# Designing a minibinder against a DUF2299 protein

A tyrosine on one of the target's strands offers a binder two kinds of chemistry: a flat ring for nonpolar contact and a hydroxyl for hydrogen bonding. It belongs to a mixed surface of strands, loops and helices on a DUF2299 domain-containing protein from Sulfolobaceae, which we approach with a 94-residue minibinder.

Target sequence: MDSDIVDLFKELGMKVEKGKGEGLYFHVTVSPPVGNAPAVSIIRPNANSKYYIVTMLIELDISRVTSEKIKRVLIELAKMNVEAFMNPPDKPNLIQIAKLLYSEGLTKNEVINAVTLVKNAGFLAYNLIYD

Starting binder: GPKREAKLKIKGKDIDGEVLAANKFEESGHTLYKLLITSDDTIYHIPFYEELKDAVVFIQDGDKITIYEFSEVKADIKRDGEDVSVTMEITKEN

Co-folded model of the target and the binder:
């Protein structure tokens, strides 16, 4: 499945690069071939892991962040079947958004949908913070 | 207001927390409960695959996120309107 994921996004015309993280069995980043859009990482931590993690990072203007907005983002993103991590949790300048994909029976369409879902969740998180 | 309580036992440690979210999804033929629970300054994200009794637990302590895979998870998740009660015993790490 690892090599199939790489081939999939290359066939879709995306830029696929090896991730910079160390200690990960499989790590690639997927981004548009041109522009400055944030990259989405696809990770399998260990050779025997039963899941992939599809994740992206969103930088925040800390001056726009309130505790009420943080709680709202966490609750609303949870409804989208993603995980959202505020970093640091009390005064975040970064949101990490992650979608867990169980690897058994995983289809290429499910991987594509996860990348789209993470991007859409990022857009929602951005809008909730900057609203 | 509503009661939103969690009692977790993770790797032998008892944790009492508040349930911020408890959502149910259908994904690839599995029933998936996603729990978002806070306890003091620690945040737990718990995707729980009901039929498989597998959970992947994300534990955020400050800016550090640790991920654990568990099997043979015992869970009792009760949702009644805005009231949520979660009891989970998570001991067998993969």
């Amino acid at each position: 499945m690892d090599s199939d994921i790489v081939d999939l996004f290359k066939e879709l015309g995306m830029k696929v690069e090896k991730g910079k993280g160390e200690g990960l069995y499989f790590h690639v980043t997927v981004s548009p071939p041109v522009g400055n859009a944030p990259a989405v990482s696809i990770i399998r931590p260990n050779a025997n892991s039963k899941y992939y993690i599809v994740t992206m990072l969103i930088e925040l203007d800390i001056s726009r962040v309130t505790s009420e907005k943080i709680k709202r983002v966490l609750i609303e993103l949870a409804k989208m079947n993603v995980e959202a991590f505020m970093n640091p949790p009390d005064k975040p300048n970064l949101i990490q958004i992650a979608k867990l994909l169980y690897s058994e029976g995983l289809t290429k369409n499910e991987v594509i949908n996860a990348v789209t879902l993470v991007k859409n969740a990022g857009f929602l998180a951005y809008n909730l913070i900057y609203d | 207001g509503p009661k939103r309580e969690a009692k977790l036992k993770i790797k032998g440690k008892d944790i009492d927390g508040e349930v911020l979210a408890a959502n149910k999804f259908e994904e690839s033929g599995h029933t998936l409960y996603k729990l978002l629970i806070t306890s003091d300054d620690t945040i737990y994200h718990i995707p729980f695959y009901e039929e498989l009794k597998d959970a992947v637990v994300f534990i955020q302590d400050g800016d550090k996120i640790t991920i654990y895979e568990f099997s043979e998870v015992k869970a009792d998740i009760k949702r009644d309107g805005e009231d949520v009660s979660v009891t989970m015993e998570i001991t067998k790490e993969n």

Every structure and binding outcome here is a computational prediction, and none comes from an assay. Each round makes one or two swaps in the binder and compares the result with the working design, the best one so far.

## Tyr102, Glu83 and their surroundings

Round 1 makes L52Q, which is predicted to bind far less tightly than the starting design. Leu52, in a binder loop, rests against that tyrosine, the target's Tyr102. Glutamine still reaches it, and binder Glu69 gains a hydrogen bond to target Ser49. The likely problem is that a polar amide covers an aromatic ring less favorably than leucine does. Leu52 stays.

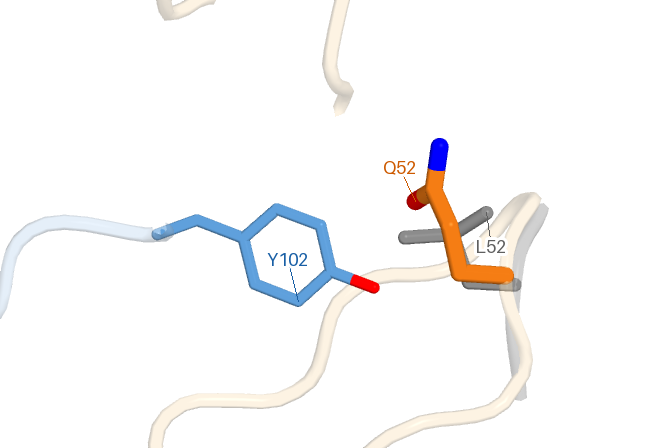
L52Q beside target Tyr102, with the old side chain gray, the new one orange and the target blue. The close-ups each come from a single predicted structure, whose polar contacts are dashed; a bond that most other predictions lack is treated as absent in the text.

In round 2, the binder bearing P47H sticks better in the model and becomes the working design. Pro47, on strand 4, touches target Leu100. Histidine keeps that contact and also reaches target Glu83, forming a hydrogen bond. Elsewhere, binder Ser28 and His30 gain backbone-mediated bonds to target Glu110 and Glu104, while Asn23 and Lys34 lose backbone partners. Histidine plausibly suits a spot between a nonpolar and an acidic neighbor.

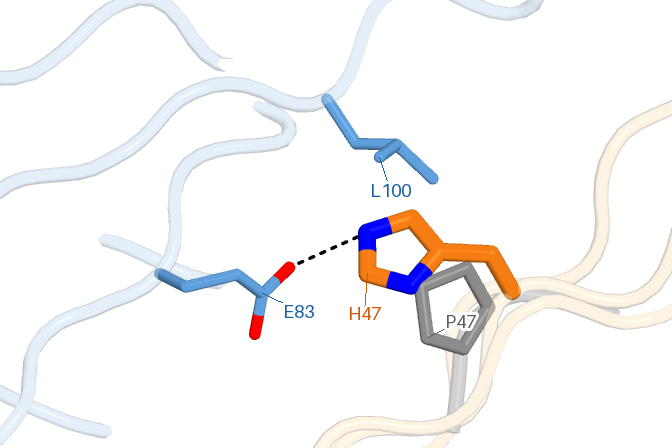
P47H with target Glu83 and Leu100.

Round 3 combines H30Y and D63S, which together are expected to loosen binding. On strand 3, tyrosine gives up His30's hydrogen bond to the backbone of target Glu104 and only grazes that residue. In a binder loop, Ser63 bonds to target Asn87, which Asp63 merely brushes. This round cannot apportion the loss, and neither swap is kept.

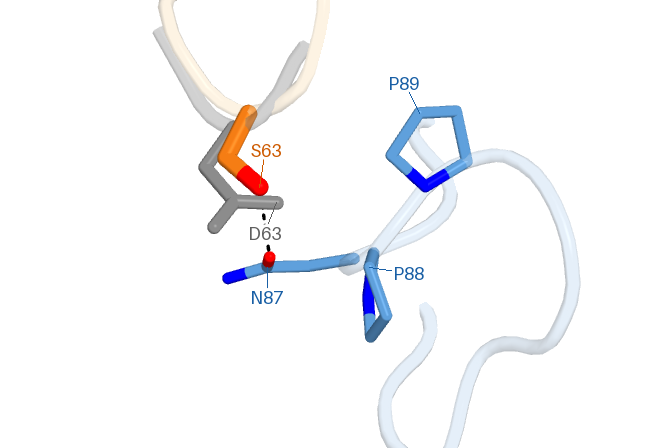
D63S near target Asn87, Pro88 and Pro89.

Round 4 builds Y49M from the working design, and it is the much weaker predicted binder. Tyr49, on strand 4, lies against target Tyr102, whereas methionine finds no lasting contact. The binder's Ser28 and His30 also lose their newly gained bonds. A rigid ring seems to hold this region in a way a flexible chain cannot, so Tyr49 remains.

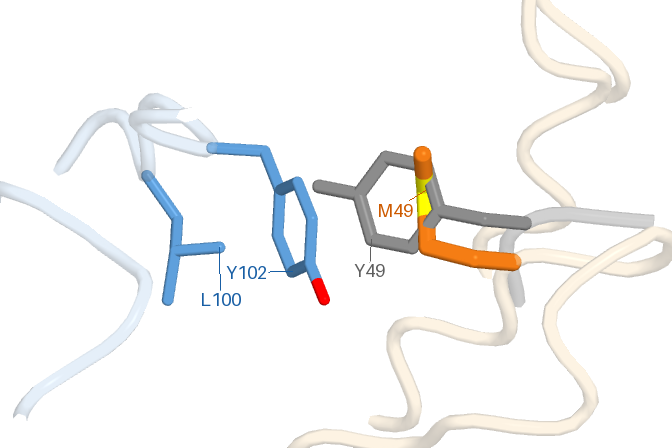
Y49M near target Leu100 and Tyr102.

Round 5 pairs D54E with R79M, and this variant should bind more tightly, according to the model. On strand 5, Asp54 hydrogen-bonds to target Tyr102. The longer glutamate keeps that bond and adds a salt bridge to target Lys50. Position 79, on strand 7, has no persistent target contact with either side chain. The swaps are not separated, so neither gets sole credit, and both enter the working design.

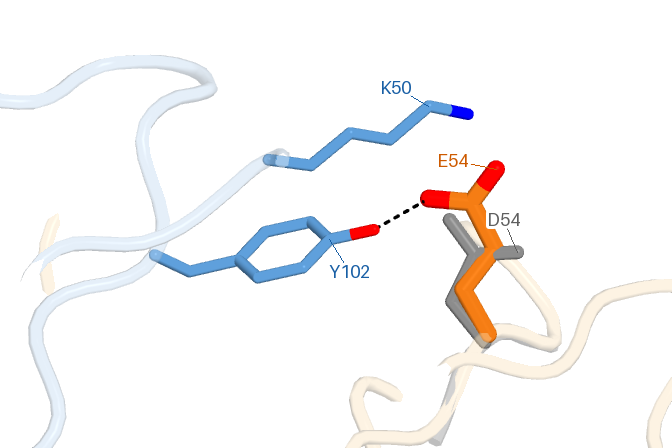
D54E with target Lys50 and Tyr102.

## The loops at Glu104 and Asn87

In round 6, the binder bearing H30Y alone is predicted to stick worse than the working design. Tyrosine touches target Glu104 but again lacks the bond to its backbone, and binder Ser28 loses contact with target Gly105. The tyrosine hydroxyl probably sits too far out to replace histidine's ring nitrogen. His30 stays.

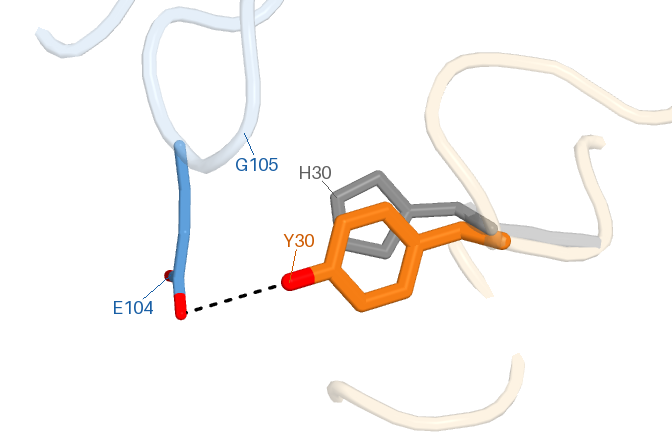
H30Y beside target Glu104 and Gly105.

Round 7 tests D63S alone, which leaves predicted binding about as tight as before. Serine again bonds to target Asn87, but a hydrogen bond at the rim may do little more than replace one to water. The swap is not kept. Together, rounds 6 and 7 point to H30Y as the source of the loss in round 3.

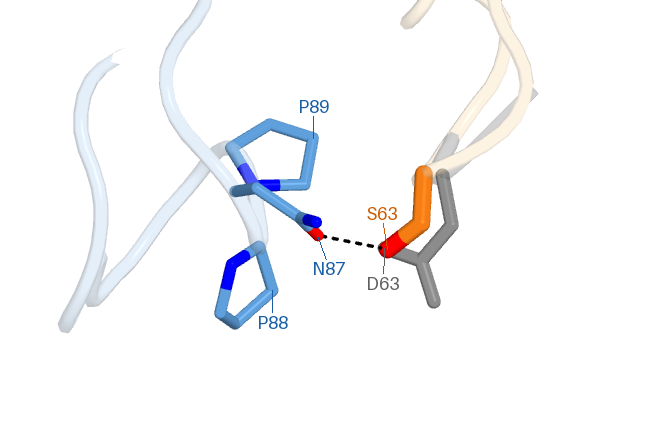
D63S with target Asn87, Pro88 and Pro89.

## Around Asn81

Round 8 builds F25Y and K34I into the working design, giving a much weaker predicted binder. Phe25, on strand 2, spans target Lys79, Met80 and Asn81. Of these, tyrosine keeps only Asn81, while bonding to target Lys99. On strand 3, isoleucine touches target Asn81, Val82 and Glu83 but cannot reproduce Lys34's hydrogen bond to Asn81 or salt bridge to Glu83. Either change could be costly, and both are dropped.

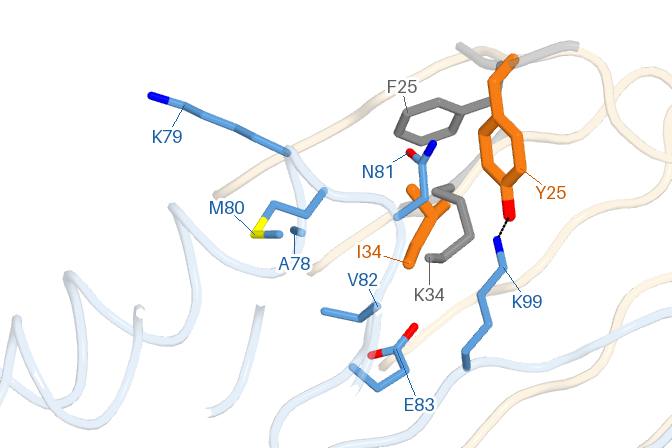
F25Y and K34I around target Lys79, Met80, Asn81, Glu83 and Lys99.

Round 9 makes E27D, which is predicted to bind far less tightly. On strand 2, aspartate retains both the glutamate's hydrogen bond to target Asn81 and its salt bridge to target Lys99. Neighboring binder Ser28 slips off target Gly105, but the contacts do not explain so large a loss. Glu27 is retained.

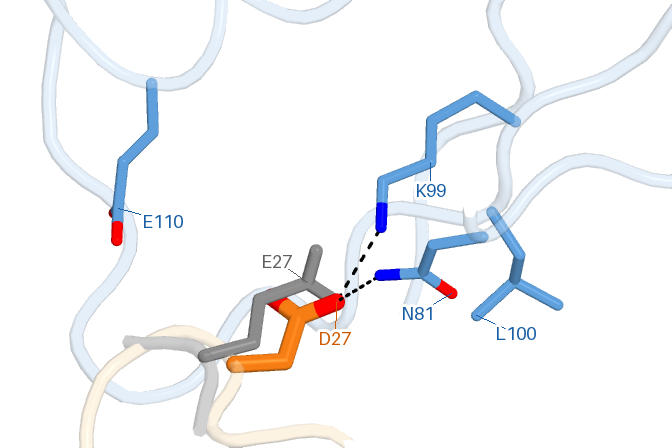
E27D near target Asn81, Lys99, Leu100 and Glu110.

In round 10, the binder bearing K34N sticks better in the model and becomes the working design. Asparagine trades lysine's salt bridge with target Glu83 for a hydrogen bond, and still bonds to target Asn81. A short, neutral amide may satisfy both partners with less cost in lost water and flexibility than a long, charged chain.

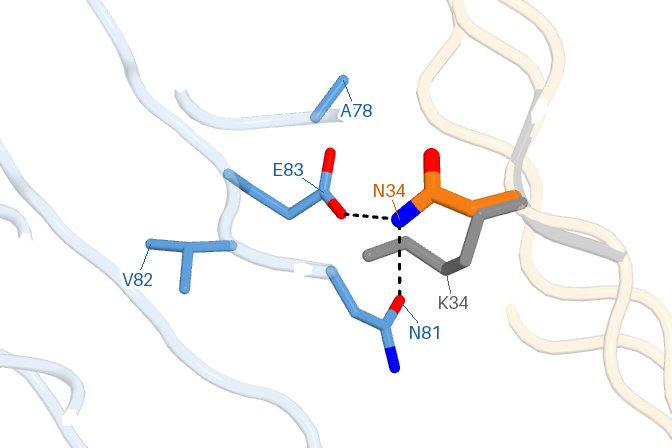
K34N with target Asn81, Val82 and Glu83.

## Glu104 and Lys50, flanking Tyr102

Round 11 makes H30K, which leaves computed binding essentially unchanged. Lysine preserves the bond to the backbone of target Glu104 and leans on target Tyr102. That backbone bond, which Tyr30 lacks, appears to matter more than having a ring. The working design keeps His30.

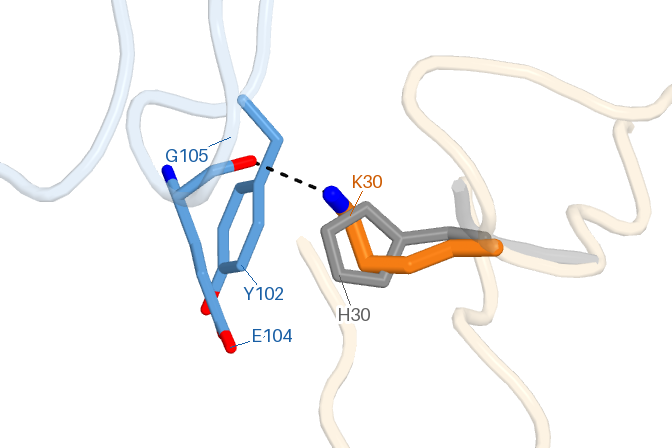
H30K beside target Tyr102, Glu104 and Gly105.

Round 12 builds E54N from the working design, and it is predicted to be neither stronger nor weaker. Asparagine keeps the hydrogen bond to target Tyr102. It loses the salt bridge to target Lys50 but also removes a negative charge near target Glu104. These effects may cancel, which cautions against crediting the salt bridge alone for round 5. Glu54 stays.

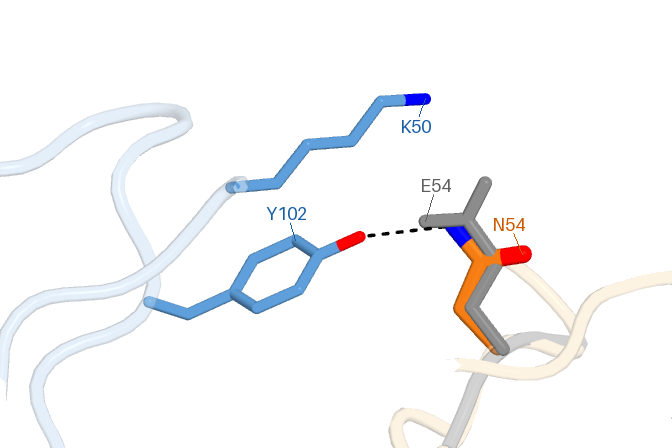
E54N with target Lys50 and Tyr102.

## The stretch from Lys79 to Pro89

Round 13 makes Q60W, and the model says it should bind far less tightly. Gln60, on strand 5, lies against target Phe85 and hydrogen-bonds to the backbone of target Met86. Tryptophan loses both interactions and meets target Pro89 instead. Its bulk apparently cannot occupy the glutamine's place, and the swap is dropped.

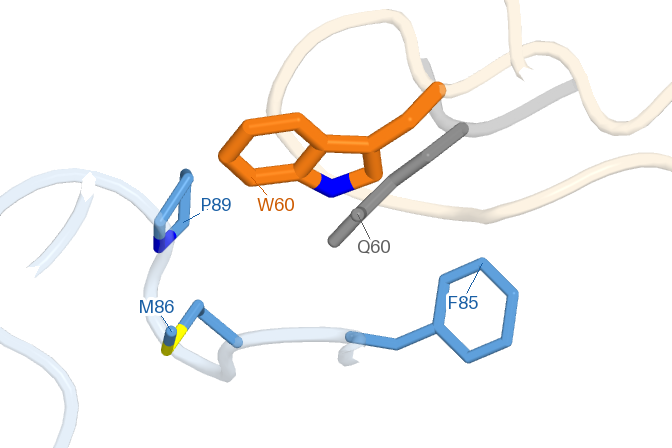
Q60W near target Phe85, Met86 and Pro89.

In round 14, the binder bearing F25L is expected to stick worse. Leucine touches target Asn81 but no longer Lys79 or Met80. Binder Leu20 and Asn23 gain contacts, while Glu27 loses its hydrogen bond to target Asn81, and Asn34 and His45 lose theirs to target Glu83. Phenylalanine may help position this whole polar network, and it stays.

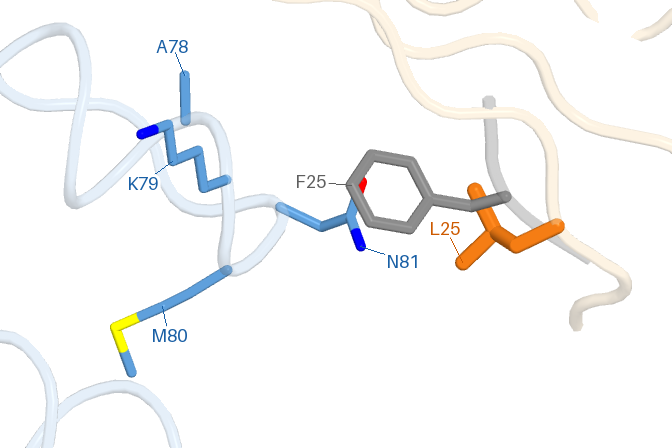
F25L beside target Lys79, Met80 and Asn81.

Round 15 combines H30R and H45Y, leaving predicted binding about the same. Arginine keeps the bond to the backbone of target Glu104. On strand 4, tyrosine retains His45's contact with target Glu83 and Phe85, adds Leu74, and bonds to the Ala84 backbone instead of Glu83. Both swaps may be neutral, or they may offset each other. Neither is carried forward.

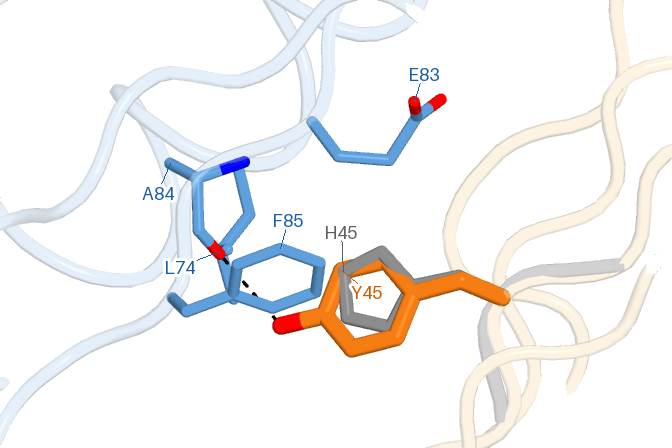
H45Y among target Leu74, Glu83, Ala84 and Phe85.

Round 16 builds F25H from the working design, and it is the weaker predicted binder. Like leucine, histidine keeps only the contact with target Asn81, and the same hydrogen bonds from binder Glu27, Asn34 and His45 disappear. Neither a ring nor nonpolar character seems sufficient alone, and Phe25 remains.

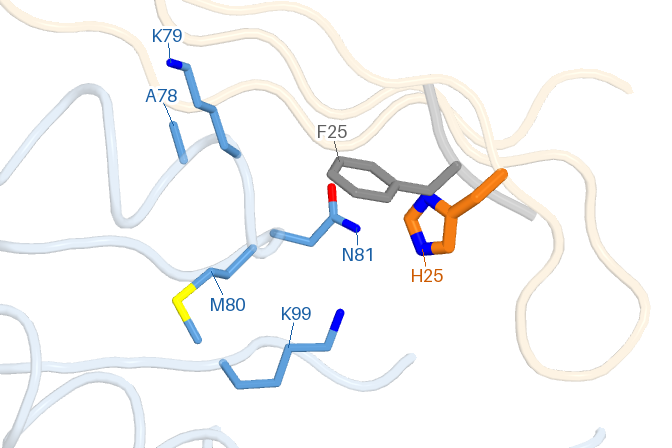
F25H beside target Lys79, Met80, Asn81 and Lys99.

## What the target wants

The best design is the one from round 10, carrying K34N, P47H, D54E and R79M. It is predicted to bind far better than the start, with a confidently modelled interface.

Final binder: GPKREAKLKIKGKDIDGEVLAANKFEESGHTLYNLLITSDDTIYHIHFYEELKEAVVFIQDGDKITIYEFSEVKADIKMDGEDVSVTMEITKEN

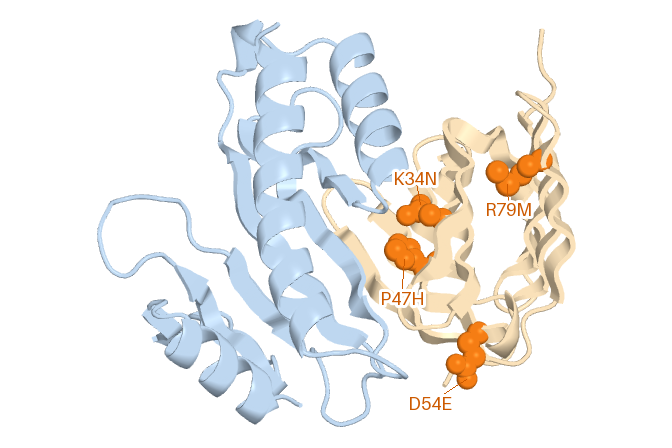
The final complex, with the target pale blue, the binder pale orange and side chains that differ from the start as orange spheres.

Around target Tyr102, the predictions favor an aromatic side chain at binder position 49, a nonpolar one at 52 and a hydrogen-bonding one at 54, which need not be charged. Around target Asn81 and Glu83, they favor phenylalanine at binder position 25, full-length glutamate at 27, asparagine at 34 and histidine at 47.

Toward the edges, the models prefer side chains that reach the target's backbone: histidine or lysine at binder position 30 for Glu104, and glutamine at 60 for Met86. Binder Val56, Phe58, Ile65 and Ile67 supply nonpolar contact with target Tyr51, Phe85 and Leu100, although no round tests them.

The predictions argue against making position 52 polar, removing the ring at 49, shortening 27, replacing Phe25, or placing bulky aromatics at 30 or 60. They also give little reason to chase an extra hydrogen bond at position 63.